Student: One glutamate, on a loop of the double-stranded DNA deaminase immunity protein from Burkholderia cenocepacia, sits in a nest of hydrogen bonds from a designed nanobody.

The target is: MYADDFDGEIEIDEVDSLVEFLSRRPAFDANNFVLTFEESGFPQLNIFAKNDIAVVYYMDIGENFVSKGNSASGGTEKFYENKLGGEVDLSKDCVVSKEQMIEAAKQFFATKQRPEQLTWSEL

The starting binder is: QLQLVESGGGLVQAGGSLRLSCTASGFFNSGGWFRQGPGKEREFVASIRWLDGSTNYADSVKGRFTISRDNAKNTLYLQMNSLKSEDTAVYYCAADRRILLGFYEEPEEWDYWGKGTRVTVSS

A model of the two together, with the target as the first chain:
């Protein structure tokens, strides 16, 4: 599986390597991931991670989805897009736990399809 | 490594038009154009986000330049109309494989770069 984060590109061929990679926080206690099996880049997961929270995007040609969390409160949570900062405010409604993100990424690794372990909002 | 190759630069009269292309060796989720004029630092021109197609332009080019992309060809475009002598520069393509939800105008915030294509606008 092709993967990229703040520190660059890697190829992942084992689940244990995937879990280790998704635990990396190179700057701001944060990371920004892309995961795909396809040279075209689709389908892909894009993951904003900070500490123990994440926001997950599933993107395919003509179909884009974002994770739906359990929070009913409005407001935003700050994430970082690169190792220089690149602050972005994302809706708290999209925020899931790190554990939910890791399990979703493991299901994507196994199936190459949208993870069913998350609830999704269509974009 | 993602490779970016610009083309379409050249000599054009003031008031004329050019279309620049940037062909990527693989997928990218965010794209931008920068330029460096004689004796100047590299400056932001335009950017586009894959997720929603949102665009951002430097004030100096708004209404004259249009950024676009063709996802099937992994190609980024810059349509330049009503060219002025001040637009004389080497034009650089920039890209990132991850989603960038913000609009980044600093060169250091972009991971991949082309070698540039020269545009000369004559009076």
């Amino acid at each position: 599986m092709y993967a990229d984060d703040f520190d660059g590109e890697i190829e992942i061929d084992e689940v244990d390597s995937l879990v280790e990679f998704l635990s990396r926080r190179p700057a701001f206690d944060a990371n920004n991931f892309v995961l795909t099996f396809e040279e075209s880049g689709f389908p892909q997961l894009n993951i904003f991670a900070k500490n123990d929270i994440a926001v997950v995007y599933y993107m395919d040609i003509g179909e884009n989805f974002v994770s739906k969390g359990n929070s009913a409160s409005g407001g935003t949570e700050k994430f970082y897009e690169n190792k220089l900062g690149g602050e972005v405010d994302l809706s708290k409604d999209c925020v899931v736990s790190k554990e939910q993100m890791i399990e979703a990424a493991k299901q994507f690794f196994a199936t190459k399809q949208r993870p069913e372990q998350l609830t999704w909002s269509e974009l | 490594q993602l490779q970016l190759v610009e083309s379409g630069g050249g000599l054009v009269q003031a008031g004329g038009s050019l279309r620049l292309s940037c062909t990527a060796s693989g997928f990218f989720n965010s794209g931008g154009w920068f330029r460096q004029g004689p004796g100047k630092e590299r400056e932001f021109v335009a950017s586009i986000r894959w997720l929603d197609g949102s665009t951002n332009y430097a004030d100096s080019v708004k209404g004259r330049f249009t950024i676009s992309r063709d996802n099937a060809k992994n190609t980024l475009y810059l349509q330049m109309n009503s060219l002025k002598s001040e637009d004389t520069a080497v034009y650089y393509c920039a890209a990132d494989r991850r989603i960038l939800l913000g609009f980044y105008e600093e060169p250091e915030e972009w991971d991949y770069w082309g070698k540039g294509t020269r545009v000369t606008v004559s009076s």

How do they meet?

Tutor: All the complexes here are computed models, and every outcome is a prediction drawn from them. Numbering runs sequentially along each chain, without an antibody scheme. That glutamate, target E81, bonds to binder L101, G102 and Y104. Elsewhere, binder F27 lies against target Y2, V34, T36, S40 and G41. Each trial modifies the best design so far, the template.

Student: What about E to T at position 105 of the binder? E105 has no lasting target contact.

Tutor: It is predicted to be neutral, so the template stays. T105 doesn't engage the target either, which probably explains why.

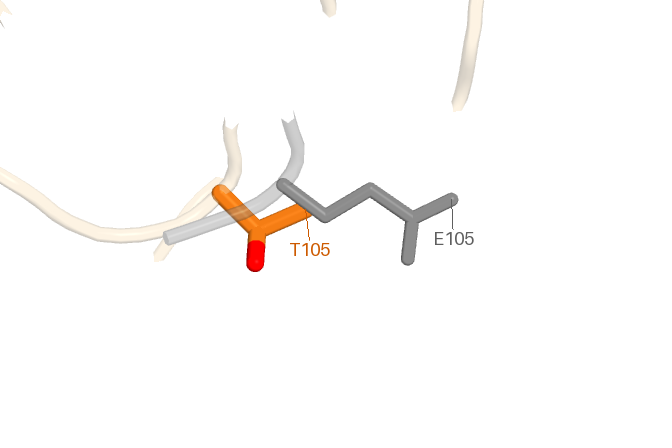
E to T at position 105, old side chain gray and new orange; target residues, blue when drawn, are too distant here. Dashes in these pictures mark polar contacts in a single prediction; a bond that most other predictions lack is treated as absent in the text.

Student: And S to F at position 30, also without a steady contact?

Tutor: That is expected to help, and F30 enters the template. It finds no steady partner, so contacts don't explain the gain.

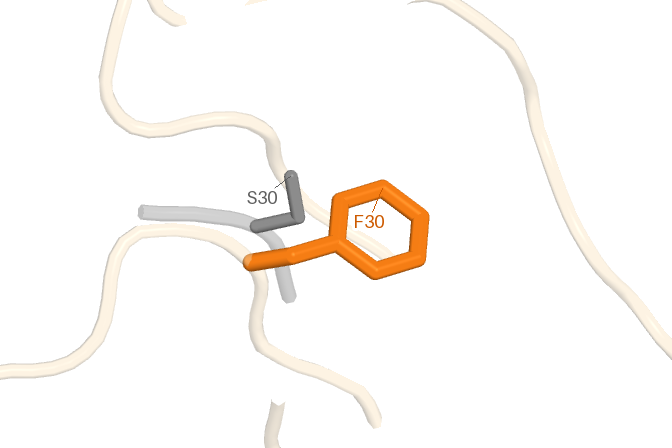
S to F at position 30, with no target residue near enough to draw.

Student: Binder L100 leans on target E81. What does L to N at position 100 do?

Tutor: It is predicted to destabilize the complex. N100 only grazes E81, suggesting that a polar amide cannot supply leucine's packing.

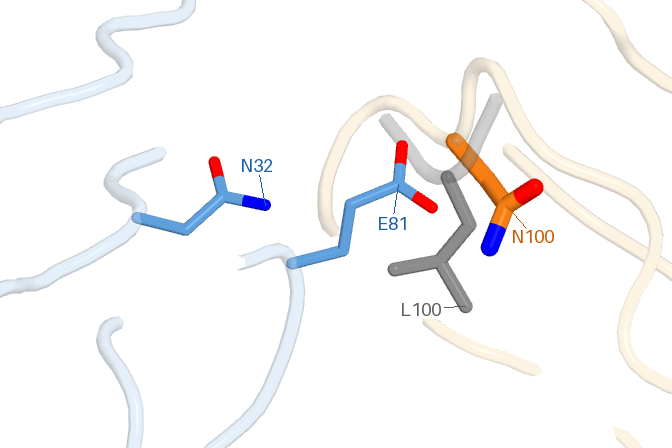
L to N at position 100, with target N32 and E81.

Student: What about N to R at position 29 with L to F at position 101? N29 hydrogen-bonds to target Q44, while L101 touches target F48 and V88.

Tutor: The pair is expected to hurt. R29 trades Q44 for target G41, F42 and M59, and F101 adds target Y57 and L90. Extra contacts need not mean a better fit, and either replacement could be responsible.

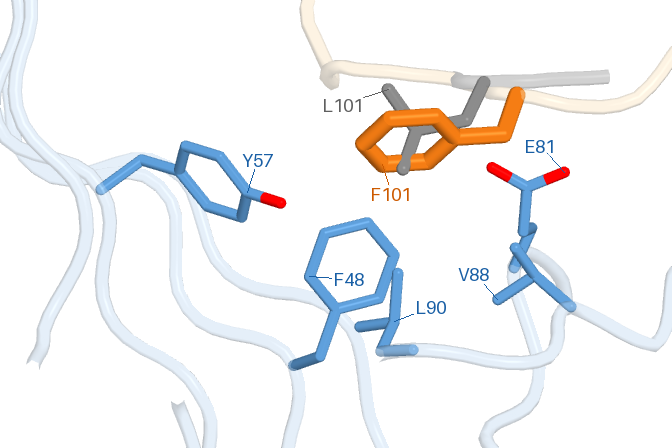
L to F at position 101, with target F48, Y57, E81, V88 and L90.

Student: From those same contacts, how does N to T at position 29 fare with L to F at position 101?

Tutor: It is predicted to be deleterious. T29 loses target Q44, while F101 again reaches Y57 and L90. The missing bond or the bulkier ring may be the cost.

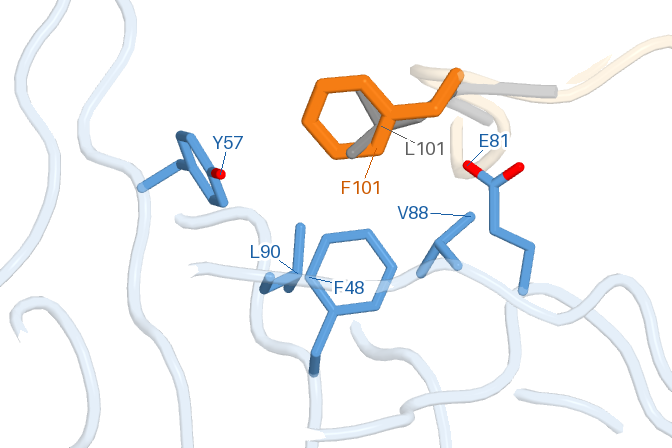
L to F at position 101, among target F48, Y57, E81, V88 and L90.

Student: Binder F27 now covers target V34, T36, S40 and G41, with a backbone bond to E39. What follows from F to R at position 27?

Tutor: It is predicted to destabilize the complex greatly. R27 leaves V34 and T36, lying against target S40, F42 and I61. A charged side chain probably suits that strand surface poorly.

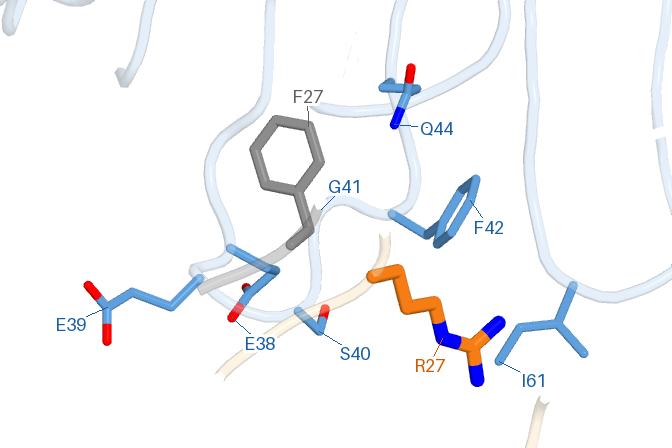
F to R at position 27, with target S40, F42 and I61.

Student: Take R to K at position 97 with Y to S at position 104. R97 forms a salt bridge with target E9, and Y104 touches and hydrogen-bonds to target E81 and G86.

Tutor: Together they are expected to hurt. K97 bonds to target Y2, D4 and E9, but S104 loses its hold and the binder shifts. Losing tyrosine is a plausible cause, though it isn't isolated.

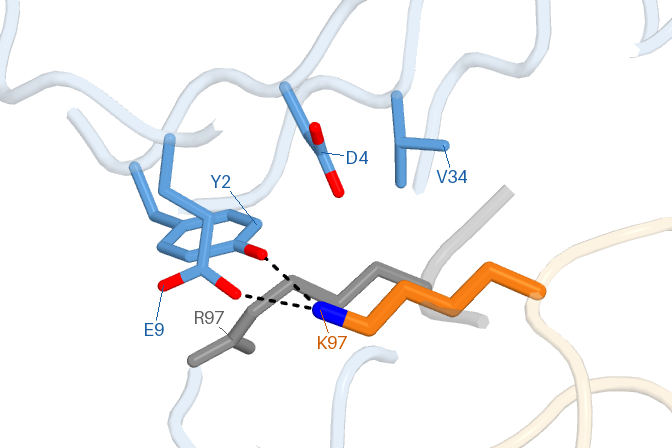
R to K at position 97, with target Y2, D4, E9 and V34.

Student: What about F to H at position 27, changing the ring over target V34 and T36?

Tutor: That is predicted to be strongly deleterious. H27 keeps the backbone bond to target E39 and meets F42, but leaves V34 and T36, as arginine does. This patch seems to need a hydrophobic partner.

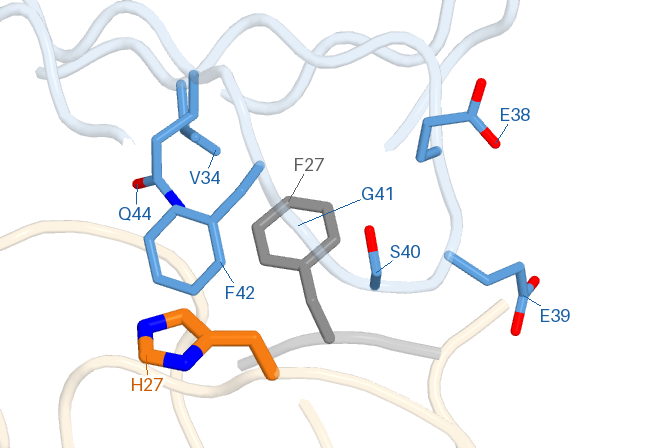
F to H at position 27, with target V34, E39 and F42.

Student: And D to N at position 96 with I to G at position 99? D96 has no steady partner, while I99 touches target N46, Y57 and M59 and bonds through its backbone to N32.

Tutor: The pair is predicted to stabilize the complex, and both enter the template. G99 only brushes target E81, while binder L100 moves onto target N46 and F48. Binder D111 also no longer sits near target D4. Loop rearrangement or reduced charge repulsion may help, but neither replacement can take sole credit.

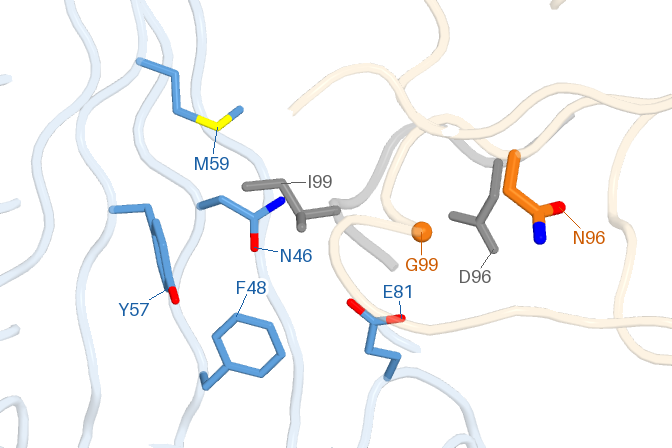
I to G at position 99 and D to N at position 96, with target N46, F48, Y57, M59 and E81.

Student: Binder W50 rests on target F42, M59 and N64. How does W to L at position 50 fare?

Tutor: It is predicted to be neutral, and the template keeps W50. L50 retains only F42, so the larger ring appears dispensable.

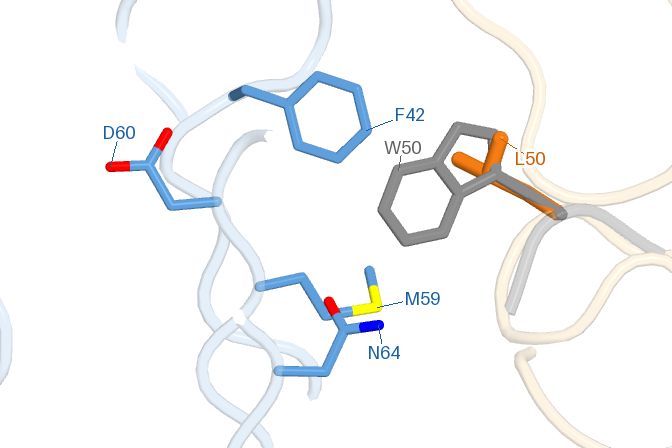
W to L at position 50, with target F42, M59, D60 and N64.

Student: Suppose W to L at position 50 comes with G to N at position 102, whose backbone bonds to target E81?

Tutor: That is expected to hurt badly. L50 touches target F42 and M59, but N102 loses the bond, merely skimming target E87, and the binder shifts. Since L50 alone is neutral, N102 is the likely cause, perhaps because the loop needs glycine's small size or flexibility.

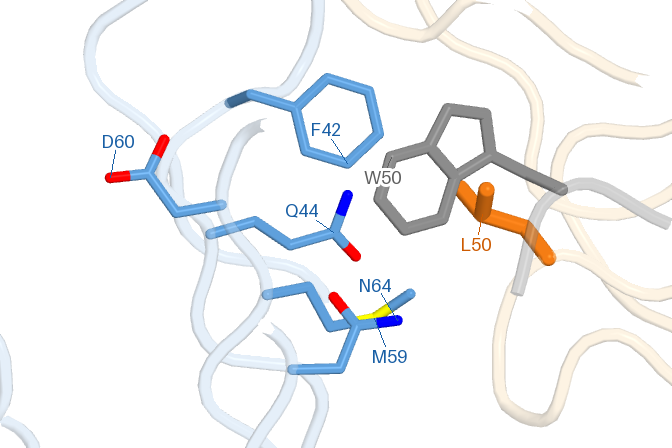
W to L at position 50, with target F42, Q44, M59 and N64.

Student: Binder R97 now touches and hydrogen-bonds to target Y2. What about R to F at position 97?

Tutor: It is predicted to destabilize the complex severely. F97 settles on target V34 and G41, while binder F27 loses Y2, V34 and T36. The rings may compete for one surface.

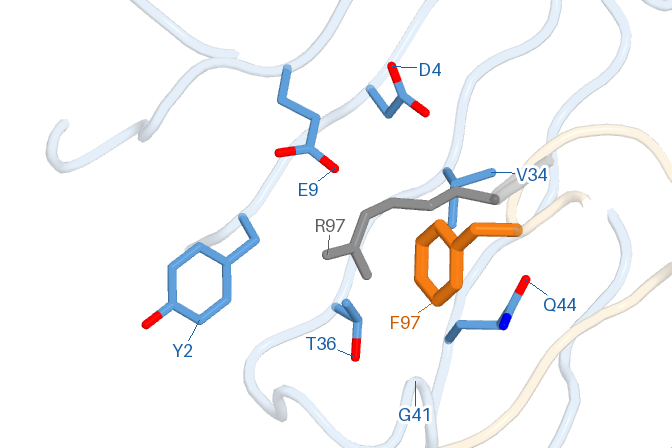
R to F at position 97, with target Y2, V34, T36 and G41.

Student: And G to L at position 99, where glycine hardly reaches target E81?

Tutor: This is predicted to be beneficial, so L99 joins the template. It rests against E81, and binder R98 gains a hydrogen bond to target N32. Leucine may add packing while steadying the loop.

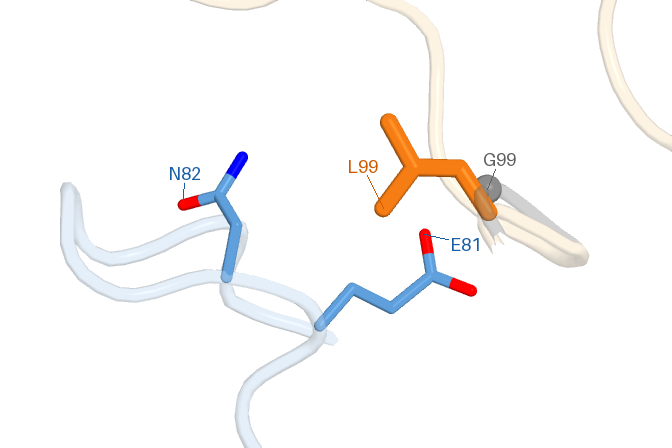
G to L at position 99, with target E81 and N82.

Student: What of W to H at position 50 with Y to S at position 104? W50 meets target F42 and M59, and Y104 holds target E81 and G86.

Tutor: They are predicted to be strongly deleterious. H50 keeps only F42, and S104 disengages. Both losses may contribute.

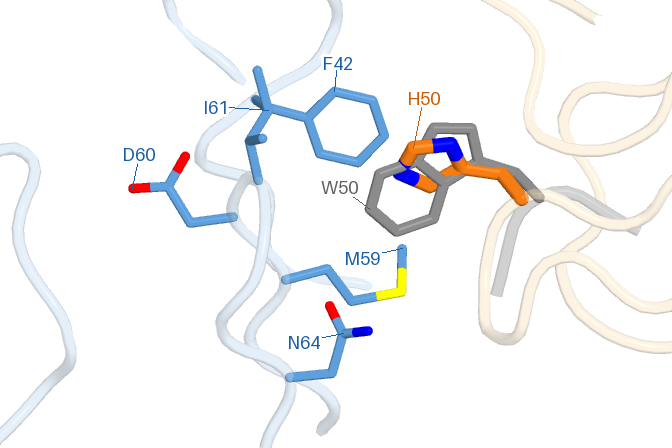
W to H at position 50, with target F42, M59 and N64.

Student: Consider R to A at position 97 with L to S at position 100. R97 now only skims target Y2, D4, E9 and E39. L100 covers target N46, Y57 and M59, its backbone bonding to E81.

Tutor: This trial is expected to hurt. A97 touches target D4, while S100 keeps just a faint contact with E81. Lost leucine packing would fit the earlier asparagine result, but alanine may contribute.

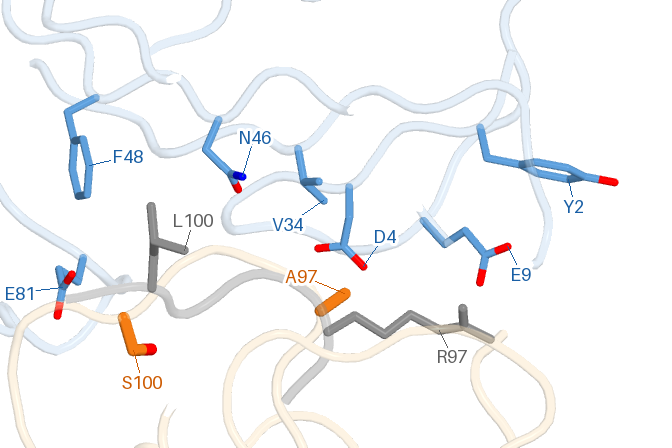
R to A at position 97 and L to S at position 100, with target D4, N46 and E81.

Student: How about W to L at position 50 with L to F at position 101? W50 touches target F42 and M59, and L101 now touches target F48 and Y57.

Tutor: The combination is predicted to destabilize the complex. L50 keeps both partners, and F101 adds target V88 and L90, but binder G102 loses its bond to E81. Every trial containing F101 fares worse, so its bulk may disturb the loop, though it never appears alone.

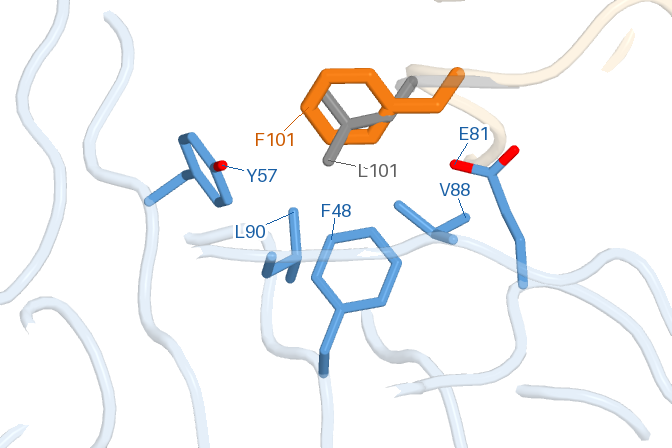
L to F at position 101, beside target F48, Y57, E81, V88 and L90.

Student: Which design comes out best?

Tutor: The one carrying S to F at position 30, D to N at position 96 and, by way of glycine, I to L at position 99. Together these are predicted to stabilize the complex greatly relative to the start.

Its sequence is: QLQLVESGGGLVQAGGSLRLSCTASGFFNFGGWFRQGPGKEREFVASIRWLDGSTNYADSVKGRFTISRDNAKNTLYLQMNSLKSEDTAVYYCAANRRLLLGFYEEPEEWDYWGKGTRVTVSS

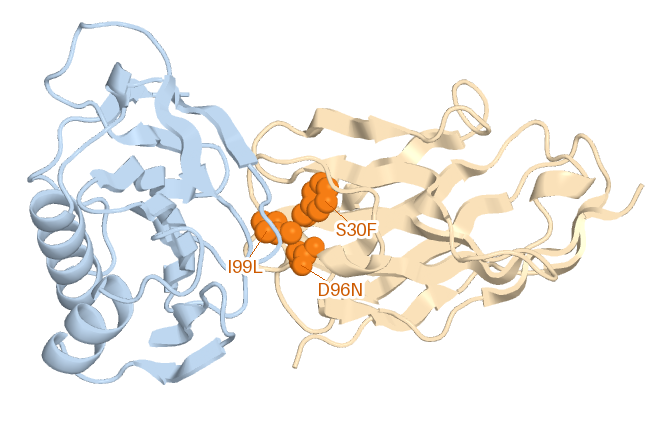
The final complex, target pale blue and binder pale orange, with side chains that differ from the start as orange spheres.

Student: So what does this target want from a binder?

Tutor: The predictions favor hydrophobic side chains on its strands: binder F27 over target Y2, V34 and T36, L100 over N46, Y57 and M59, and L101 against F48 and Y57. They also favor surrounding target E81 with binder L99, the backbone of positions 100 to 102, and Y104, keeping glycine at 102.

Binder R98 forms a salt bridge with target D4, and N29 bonds to target Q44, though no trial isolates either. Position 50, against target F42, tolerates leucine as well as tryptophan. F30 and N96 are kept without any steady contact.

The predictions argue against polar or charged residues at 27, asparagine at 100 or 102, and phenylalanine at 97. Less certainly, because the evidence comes from paired replacements, they disfavor phenylalanine at 101 and serine at 100 or 104.